Biochemist: The target is a DUF1488 domain-containing protein from an unclassified Methylobacterium, possibly just one domain of it, and the binder is an 80-residue minibinder.

Target: MVRINGGKQAMPLDRSQCGTPRVERGGTYLRWVMRDGDDAVTCRILADTLRELFDGPDADAVDLFLGNQSEVEQAAQERYAAMGAPDGVVELEHIDFI

Starting binder: QSLANMSLSELQRLLQELIQRWERVMNELEEEEQESQEEEEEEEEEESESRRRRLRRKLRRIRKLYRKIMERLRRYRRRA

Structure prediction before any mutation:
């Protein structure tokens, strides 16, 4: 048993293999990859959602992600643990950060 | 979906989700604080503090998002 310390089960998504985040659709979405064991899981969030969450209305989405990476990846881990990736994508929304 | 692009009904649904989440986080924080008072091990107390800090961050974010939603809802009221 690797995760016997309370609050932490074996988290499905692993930060150690997060690829470089990329913007999509002309900067509308930010996309990055996390891993569940050997499985690559795509994660995505609207750039405008990042700007609203982290108070950077004119900020670059990649910069916002990198500056808040631990919190964003934690939200992805939690959503994945709760809902999986039904369409192959973990899509984050405002609710996932609260 | 960006808050700027949400309809009135979408904002109202998000607001209801915030209220429910706020209540759950408050309950979890109260439970964690009660359990922390009974813990004597340093390792367990540090983990409990970490969980409490995370819950408090969630509350701060809920408050910030609530303010942004209410600002948007006020704009709809002025139009109506």
């Amino acid at each position: 048993m690797v995760r016997i310390n309370g609050g932490k089960q074996a988290m499905p998504l692993d930060r150690s293999q997060c690829g470089t985040p990329r913007v999509e659709r002309g900067g509308t979405y930010l996309r990055w990859v996390m891993r569940d064991g050997d499985d690559a899981v795509t994660c995505r969030i609207l750039a405008d959602t990042l700007r609203e969450l982290f108070d950077g209305p004119d900020a670059d989405a990649v910069d916002l992600f990198l500056g808040n990476q631990s919190e964003v990846e934690q939200a992805a881990q939690e959503r994945y643990a709760a809902m999986g990736a039904p369409d192959g994508v973990v899509e984050l929304e405002h609710i996932d950060f609260i | 979906q960006s808050l700027a692009n949400m309809s009135l009904s979408e904002l109202q649904r998000l607001l209801q989700e915030l209220i429910q989440r706020w209540e759950r986080v408050m309950n979890e924080l109260e439970e964690e604080e009660q359990e922390s008072q009974e813990e004597e091990e340093e390792e367990e107390e540090e983990e409990s503090e970490s969980r409490r800090r995370r819950l408090r961050r969630k509350l701060r974010r809920i408050r910030k998002l609530y303010r942004k939603i209410m600002e948007r809802l006020r704009r709809y009221r002025r139009r109506a």

Where is the site?

Structural biologist: It is largely helical, with acidic residues such as Glu52, Asp55 and Glu71 alongside the target's C-terminal stretch, His94 to Ile98. The binder faces it with an N-terminal loop and two helices. All structures and binding effects here are computed predictions, not measurements.

Biochemist: What do Q1H, R21F and K68Y do to the binder?

Structural biologist: Predicted binding is far weaker, with no reliable pose. Originally, Gln1 only grazes the target, Arg21 hydrogen-bonds to target Ile98's backbone, and Lys68 forms a salt bridge with target Asp55. The aromatic replacements lack those positive charges, a plausible cause.

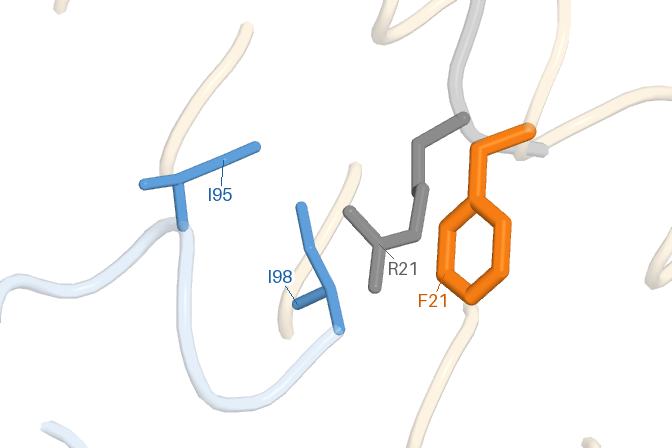
R21F near target Ile95 and Ile98, with the old side chain gray, the new one orange and target residues blue. The close-ups each come from a single predicted structure, whose polar contacts are dashed; the text follows the consensus of the predictions, so the two can differ.

Biochemist: And S2Q with E47A?

Structural biologist: The pair is predicted to be harmless, but the incumbent, our best design so far, stays. Gln2 brushes target Tyr29 and Leu46, and position 47 makes no lasting contact. The pose shifts, trading binder Leu3's contacts for others.

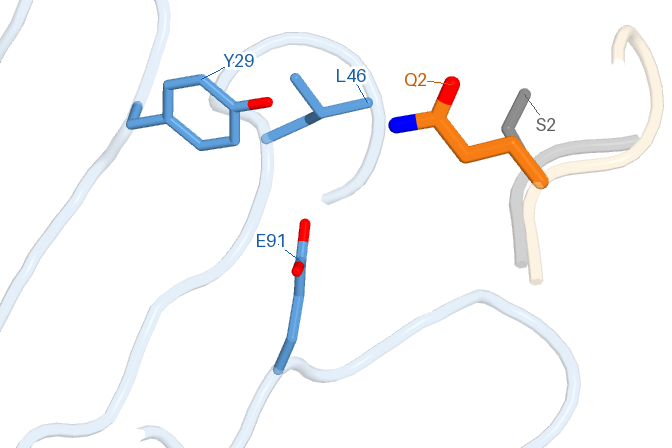
S2Q with target Tyr29, Leu46 and Glu91, the old binder overlaid on the new pose.

Biochemist: What about R21H, R54Q and K64R?

Structural biologist: Predicted affinity is about unchanged. His21 loses arginine's hydrogen bond but rests against target Ile95 and Ile98. Salt bridges from binder 54 to target Glu78 and from 64 to Asp55 disappear, suggesting neither is essential.

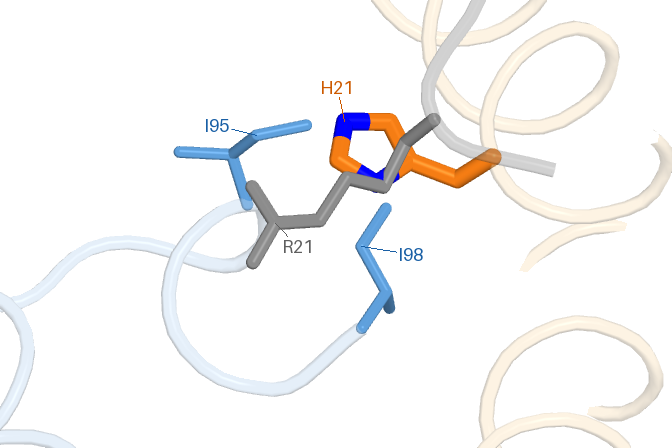
R21H beside target Ile95 and Ile98.

Biochemist: Suppose R54Q comes with R61A?

Structural biologist: Predicted affinity is much lower, and the docking becomes uncertain. Arg61 in the second helix pairs with target Glu71, hydrogen-bonds to Phe97's backbone and lies against Phe97 and Ile98. Alanine offers neither the reach nor the charge. Since R54Q is tolerated in the previous mutant, R61A is the likelier cause.

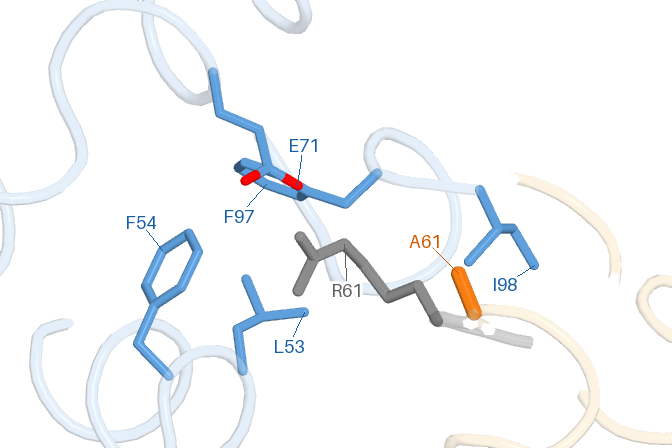
R61A with target Glu71, Phe97 and Ile98.

Biochemist: How does S2Q with R61M fare?

Structural biologist: Predicted binding is weaker, without a dependable pose. Methionine is long but cannot pair with target Glu71. With S2Q tolerated earlier, I infer that Arg61's charged tip matters.

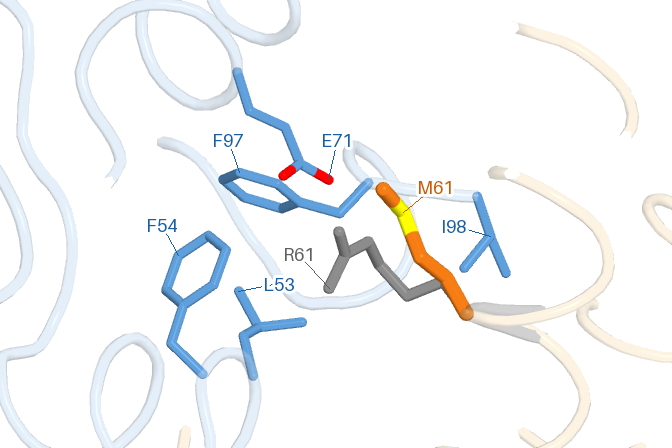
R61M overlaid on the earlier pose, with target Glu71, Phe97 and Ile98.

Biochemist: L11S and K68M?

Structural biologist: They are predicted to be harmful, leaving the binder's placement unclear. Methionine cannot reproduce Lys68's bonds to target Asp55 and Glu52's backbone. Leu11 has no steady target contact, but serine there might loosen the binder's fold.

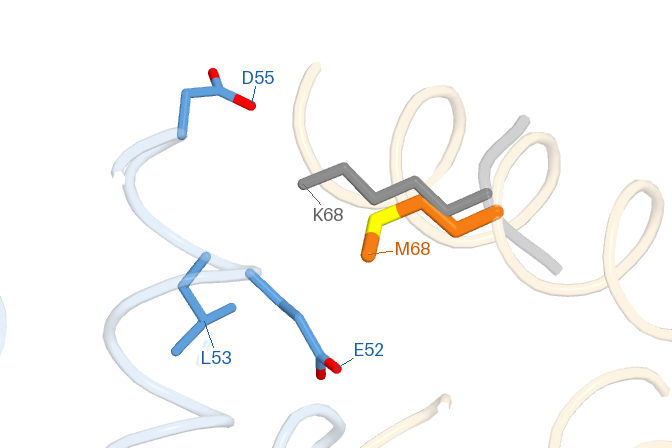
K68M near target Glu52, Leu53 and Asp55.

Biochemist: What happens with S2R and E47Q?

Structural biologist: Predicted binding stays about level. Arg2 only skims target Leu46 and Asp48, while Gln47 stays off the interface. The pose shifts, and binder Leu3 loses its hold as Lys68 gains a salt bridge to target Glu52, perhaps compensating.

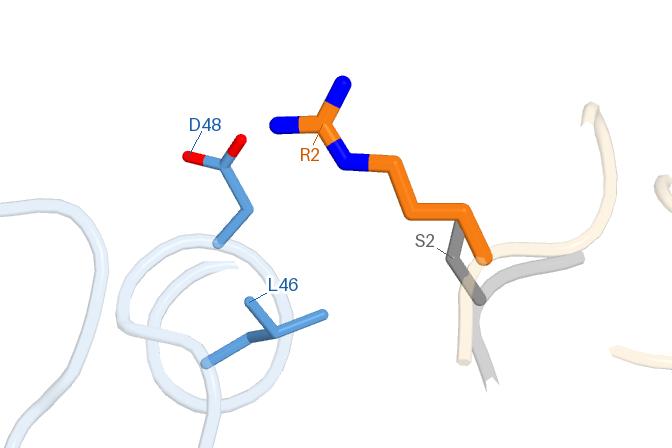
S2R with target Leu46 and Asp48, the old binder overlaid on the new pose.

Biochemist: And R61S with L65Y?

Structural biologist: Predicted affinity is far lower, and no convincing complex emerges. Serine is too short for Arg61's interactions, and tyrosine may crowd the spot where Leu65 meets target His94.

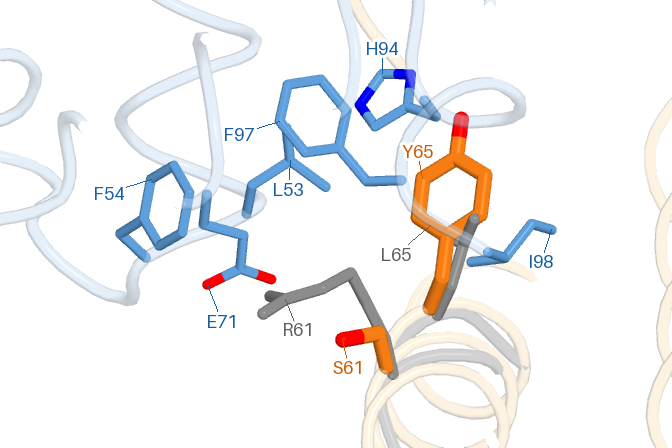
R61S and L65Y overlaid on the earlier pose, with target Glu71, His94, Phe97 and Ile98.

Biochemist: What of R54V, R61P and I62H?

Structural biologist: The combination is predicted to be very harmful, with no trustworthy pose. Both arginines' salt bridges are forfeited, proline may distort the helix, and polar histidine replaces Ile62 against target Ile98. Any of these could contribute.

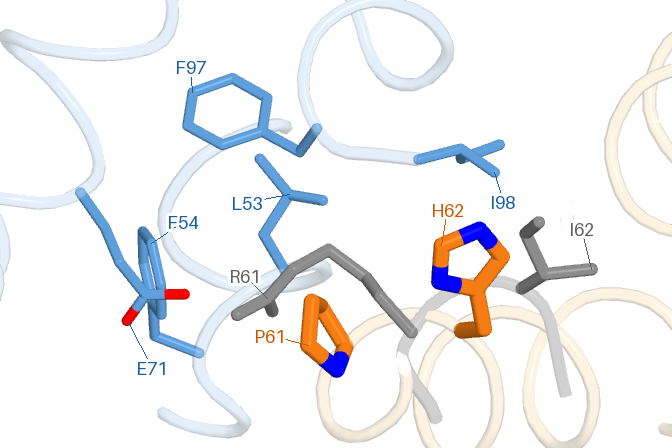
R61P and I62H with target Glu71, Phe97 and Ile98.

Biochemist: How about K58N, I62V and L65M?

Structural biologist: Predicted binding is much weaker, and the arrangement is unresolved. Binder Lys58 and Ile62 flank target Ile98, and Leu65 touches His94. Shortening the first two and making the third more flexible probably spoils that fit.

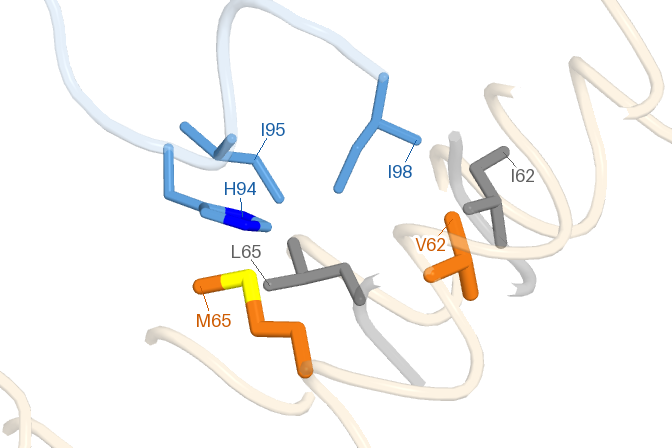
L65M and I62V near target His94, Ile95 and Ile98.

Biochemist: L3A together with I62L?

Structural biologist: Much lower predicted affinity, with no settled pose. Alanine removes most of the side chain that Leu3 lays against target Glu52 and His94, while leucine changes the branching beside target Ile98. Either loss of fit could be responsible.

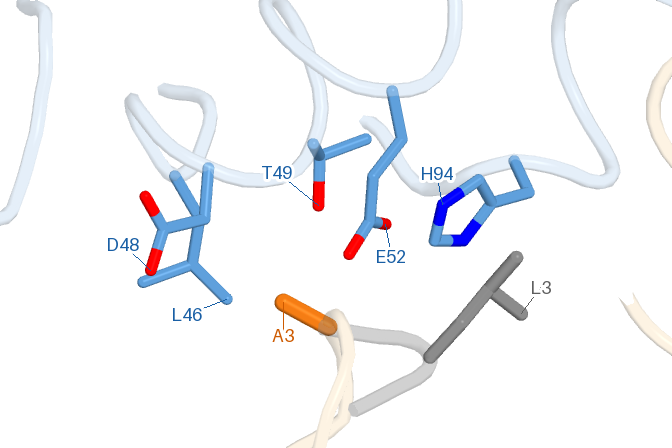
L3A overlaid on the earlier pose, with target Thr49, Glu52 and His94.

Biochemist: And Q1V with L3I?

Structural biologist: Predicted binding is far stronger, making this the incumbent. Ile3 keeps leucine's backbone hydrogen bond to target Glu52 and its packing with Glu52 and His94, while Val1 only grazes the target. Binder Lys68 now leans on Glu52 instead of bonding to its backbone. These small differences don't explain the gain, though beta-branched residues may steady the loop.

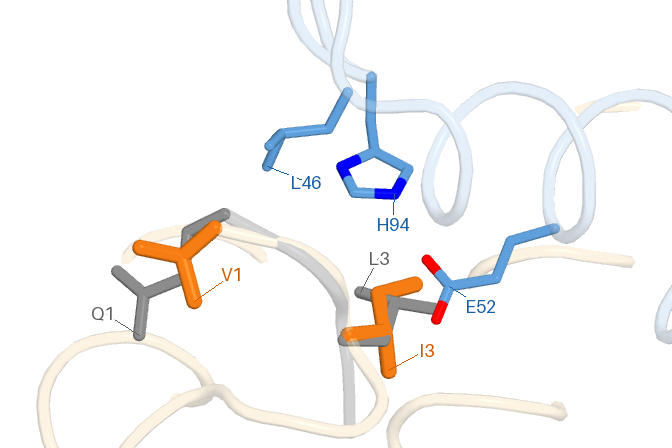
L3I and Q1V with target Leu46, Glu52 and His94.

Biochemist: What do A4K and R63P do on that background?

Structural biologist: Predicted affinity is higher, so both carry forward. Lys4 keeps alanine's backbone bond to target Glu52 and adds packing and a salt bridge with Asp48, a good charge match. Position 63 makes no steady contact, but binder Arg57 now pairs with target Glu71, while Arg61 slips off Phe97. Lysine is the easier explanation, although proline's share is unknown.

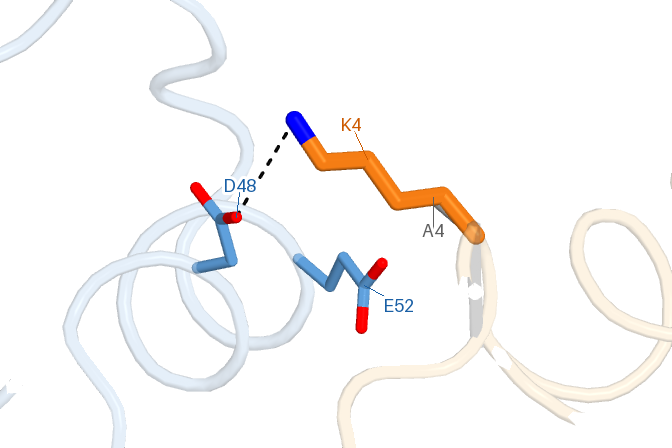
A4K with target Asp48 and Glu52.

Biochemist: R51L and K64R?

Structural biologist: They are predicted to be harmless, and the incumbent stands. Arg64 preserves lysine's salt bridge to target Asp55, so either cation seems to serve. Position 51 stays clear of the target.

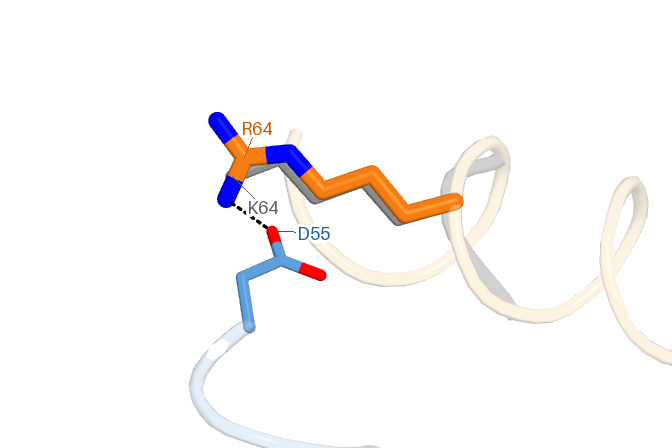
K64R beside target Asp55.

Biochemist: What about Q16R, E32V and R51L?

Structural biologist: Predicted affinity hardly moves, so none is kept. These helical positions lack steady target contacts before and after, which probably explains their tolerance.

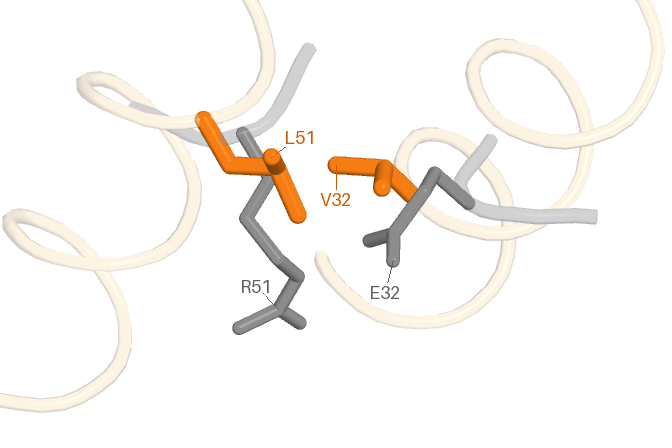
R51L and E32V, with no target residue close enough to draw.

Biochemist: And R21L with R54N?

Structural biologist: Predicted binding is much weaker. Leu21 touches target Ile95 and Ile98 but cannot make arginine's hydrogen bonds to their backbones. Asn54 loses arginine's contact with target Gln74, and binder Arg57 loses Glu71. His21 also lacks such bonds yet is tolerated earlier, so their loss may not be the whole story.

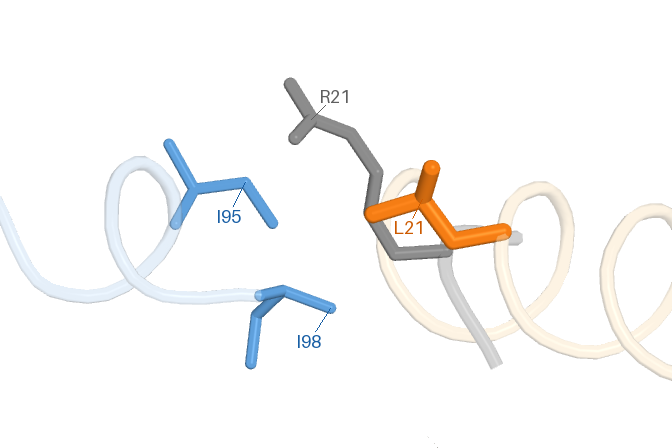
R21L beside target Ile95 and Ile98.

Biochemist: How do M6N and L18V fare?

Structural biologist: They are predicted to be strongly harmful. Asn6 loses methionine's faint touch on target His94, while the smaller Val18 still reaches Ile98. The pose shifts, and binder Ser2 and Ile3 lose contacts with target Asp48 and Glu52. Perhaps the larger hydrophobic residues help position the loop.

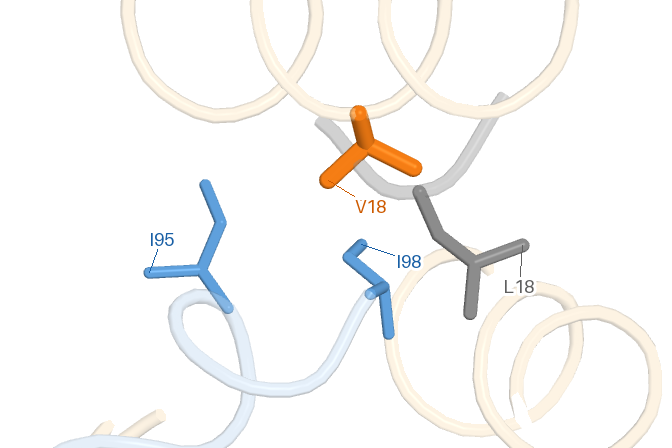
L18V near target Ile95 and Ile98.

Biochemist: What about V25N, E32V and R54S?

Structural biologist: Predicted affinity is higher, and this mutant becomes the incumbent. Asn25's amide hydrogen-bonds to target Ile98's backbone, which valine's side chain cannot do. Val32 stays off the interface, Ser54 gives up target Gln74, and binder Arg61 regains Phe97. The new bond is a plausible contributor, but no mutant isolates it.

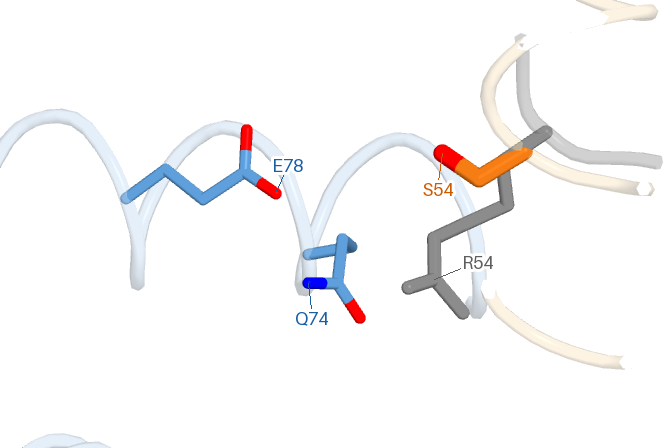
R54S with target Gln74 and Glu78.

Biochemist: And S2N with E47W?

Structural biologist: Predicted binding is far weaker, with no credible pose. Ser2 sits against target Asp48 in the incumbent, and asparagine may fit poorly there, while position 47 has no steady contact. Both positions accept other changes in the starting design, so the cause is unclear.

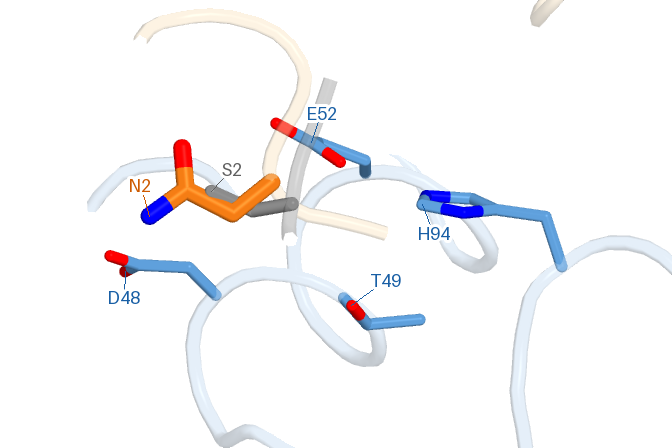
S2N overlaid on the earlier pose, with target Asp48, Thr49, Glu52 and His94.

Biochemist: Which design comes out best overall?

Structural biologist: The one carrying Q1V, L3I, A4K, V25N, E32V, R54S and R63P. Its predicted affinity is far higher than the starting binder's, and its interface is modelled with confidence.

Final binder: VSIKNMSLSELQRLLQELIQRWERNMNELEEVEQESQEEEEEEEEEESESRRRSLRRKLRRIPKLYRKIMERLRRYRRRA

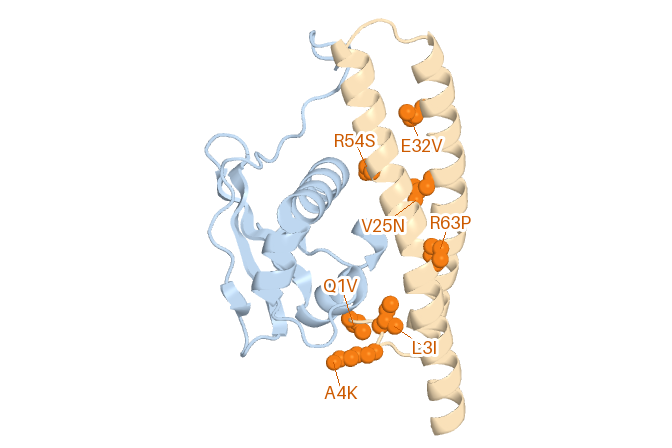
The final complex, with the target pale blue, the binder pale orange and side chains that differ from the start as orange spheres.

Biochemist: So what does this target want from a binder?

Structural biologist: The predictions favor positive side chains facing its acids. Binder Arg61 has the strongest case, pairing with target Glu71 and engaging Phe97 and Ile98. Around it, binder Lys4 meets target Asp48, Arg57 meets Glu71, Lys58 meets Glu78, and Lys68 and a lysine or arginine at 64 meet Asp55.

They also favor closely fitting aliphatic side chains: binder Ile3 against target Glu52 and His94, Leu14 and Leu65 against His94, and Leu18 and Ile62 around Ile98. Hydrogen-bond donors at binder 21 and 25 suit the target's C-terminal backbone, while the binder's loop backbone holds Glu52.

Mutants that remove the charge at binder 61 or 68, or shrink the hydrophobic residues at 3, 18 or 62, all have weaker predicted binding. Those changes are best avoided, bearing in mind that each comes with other mutations.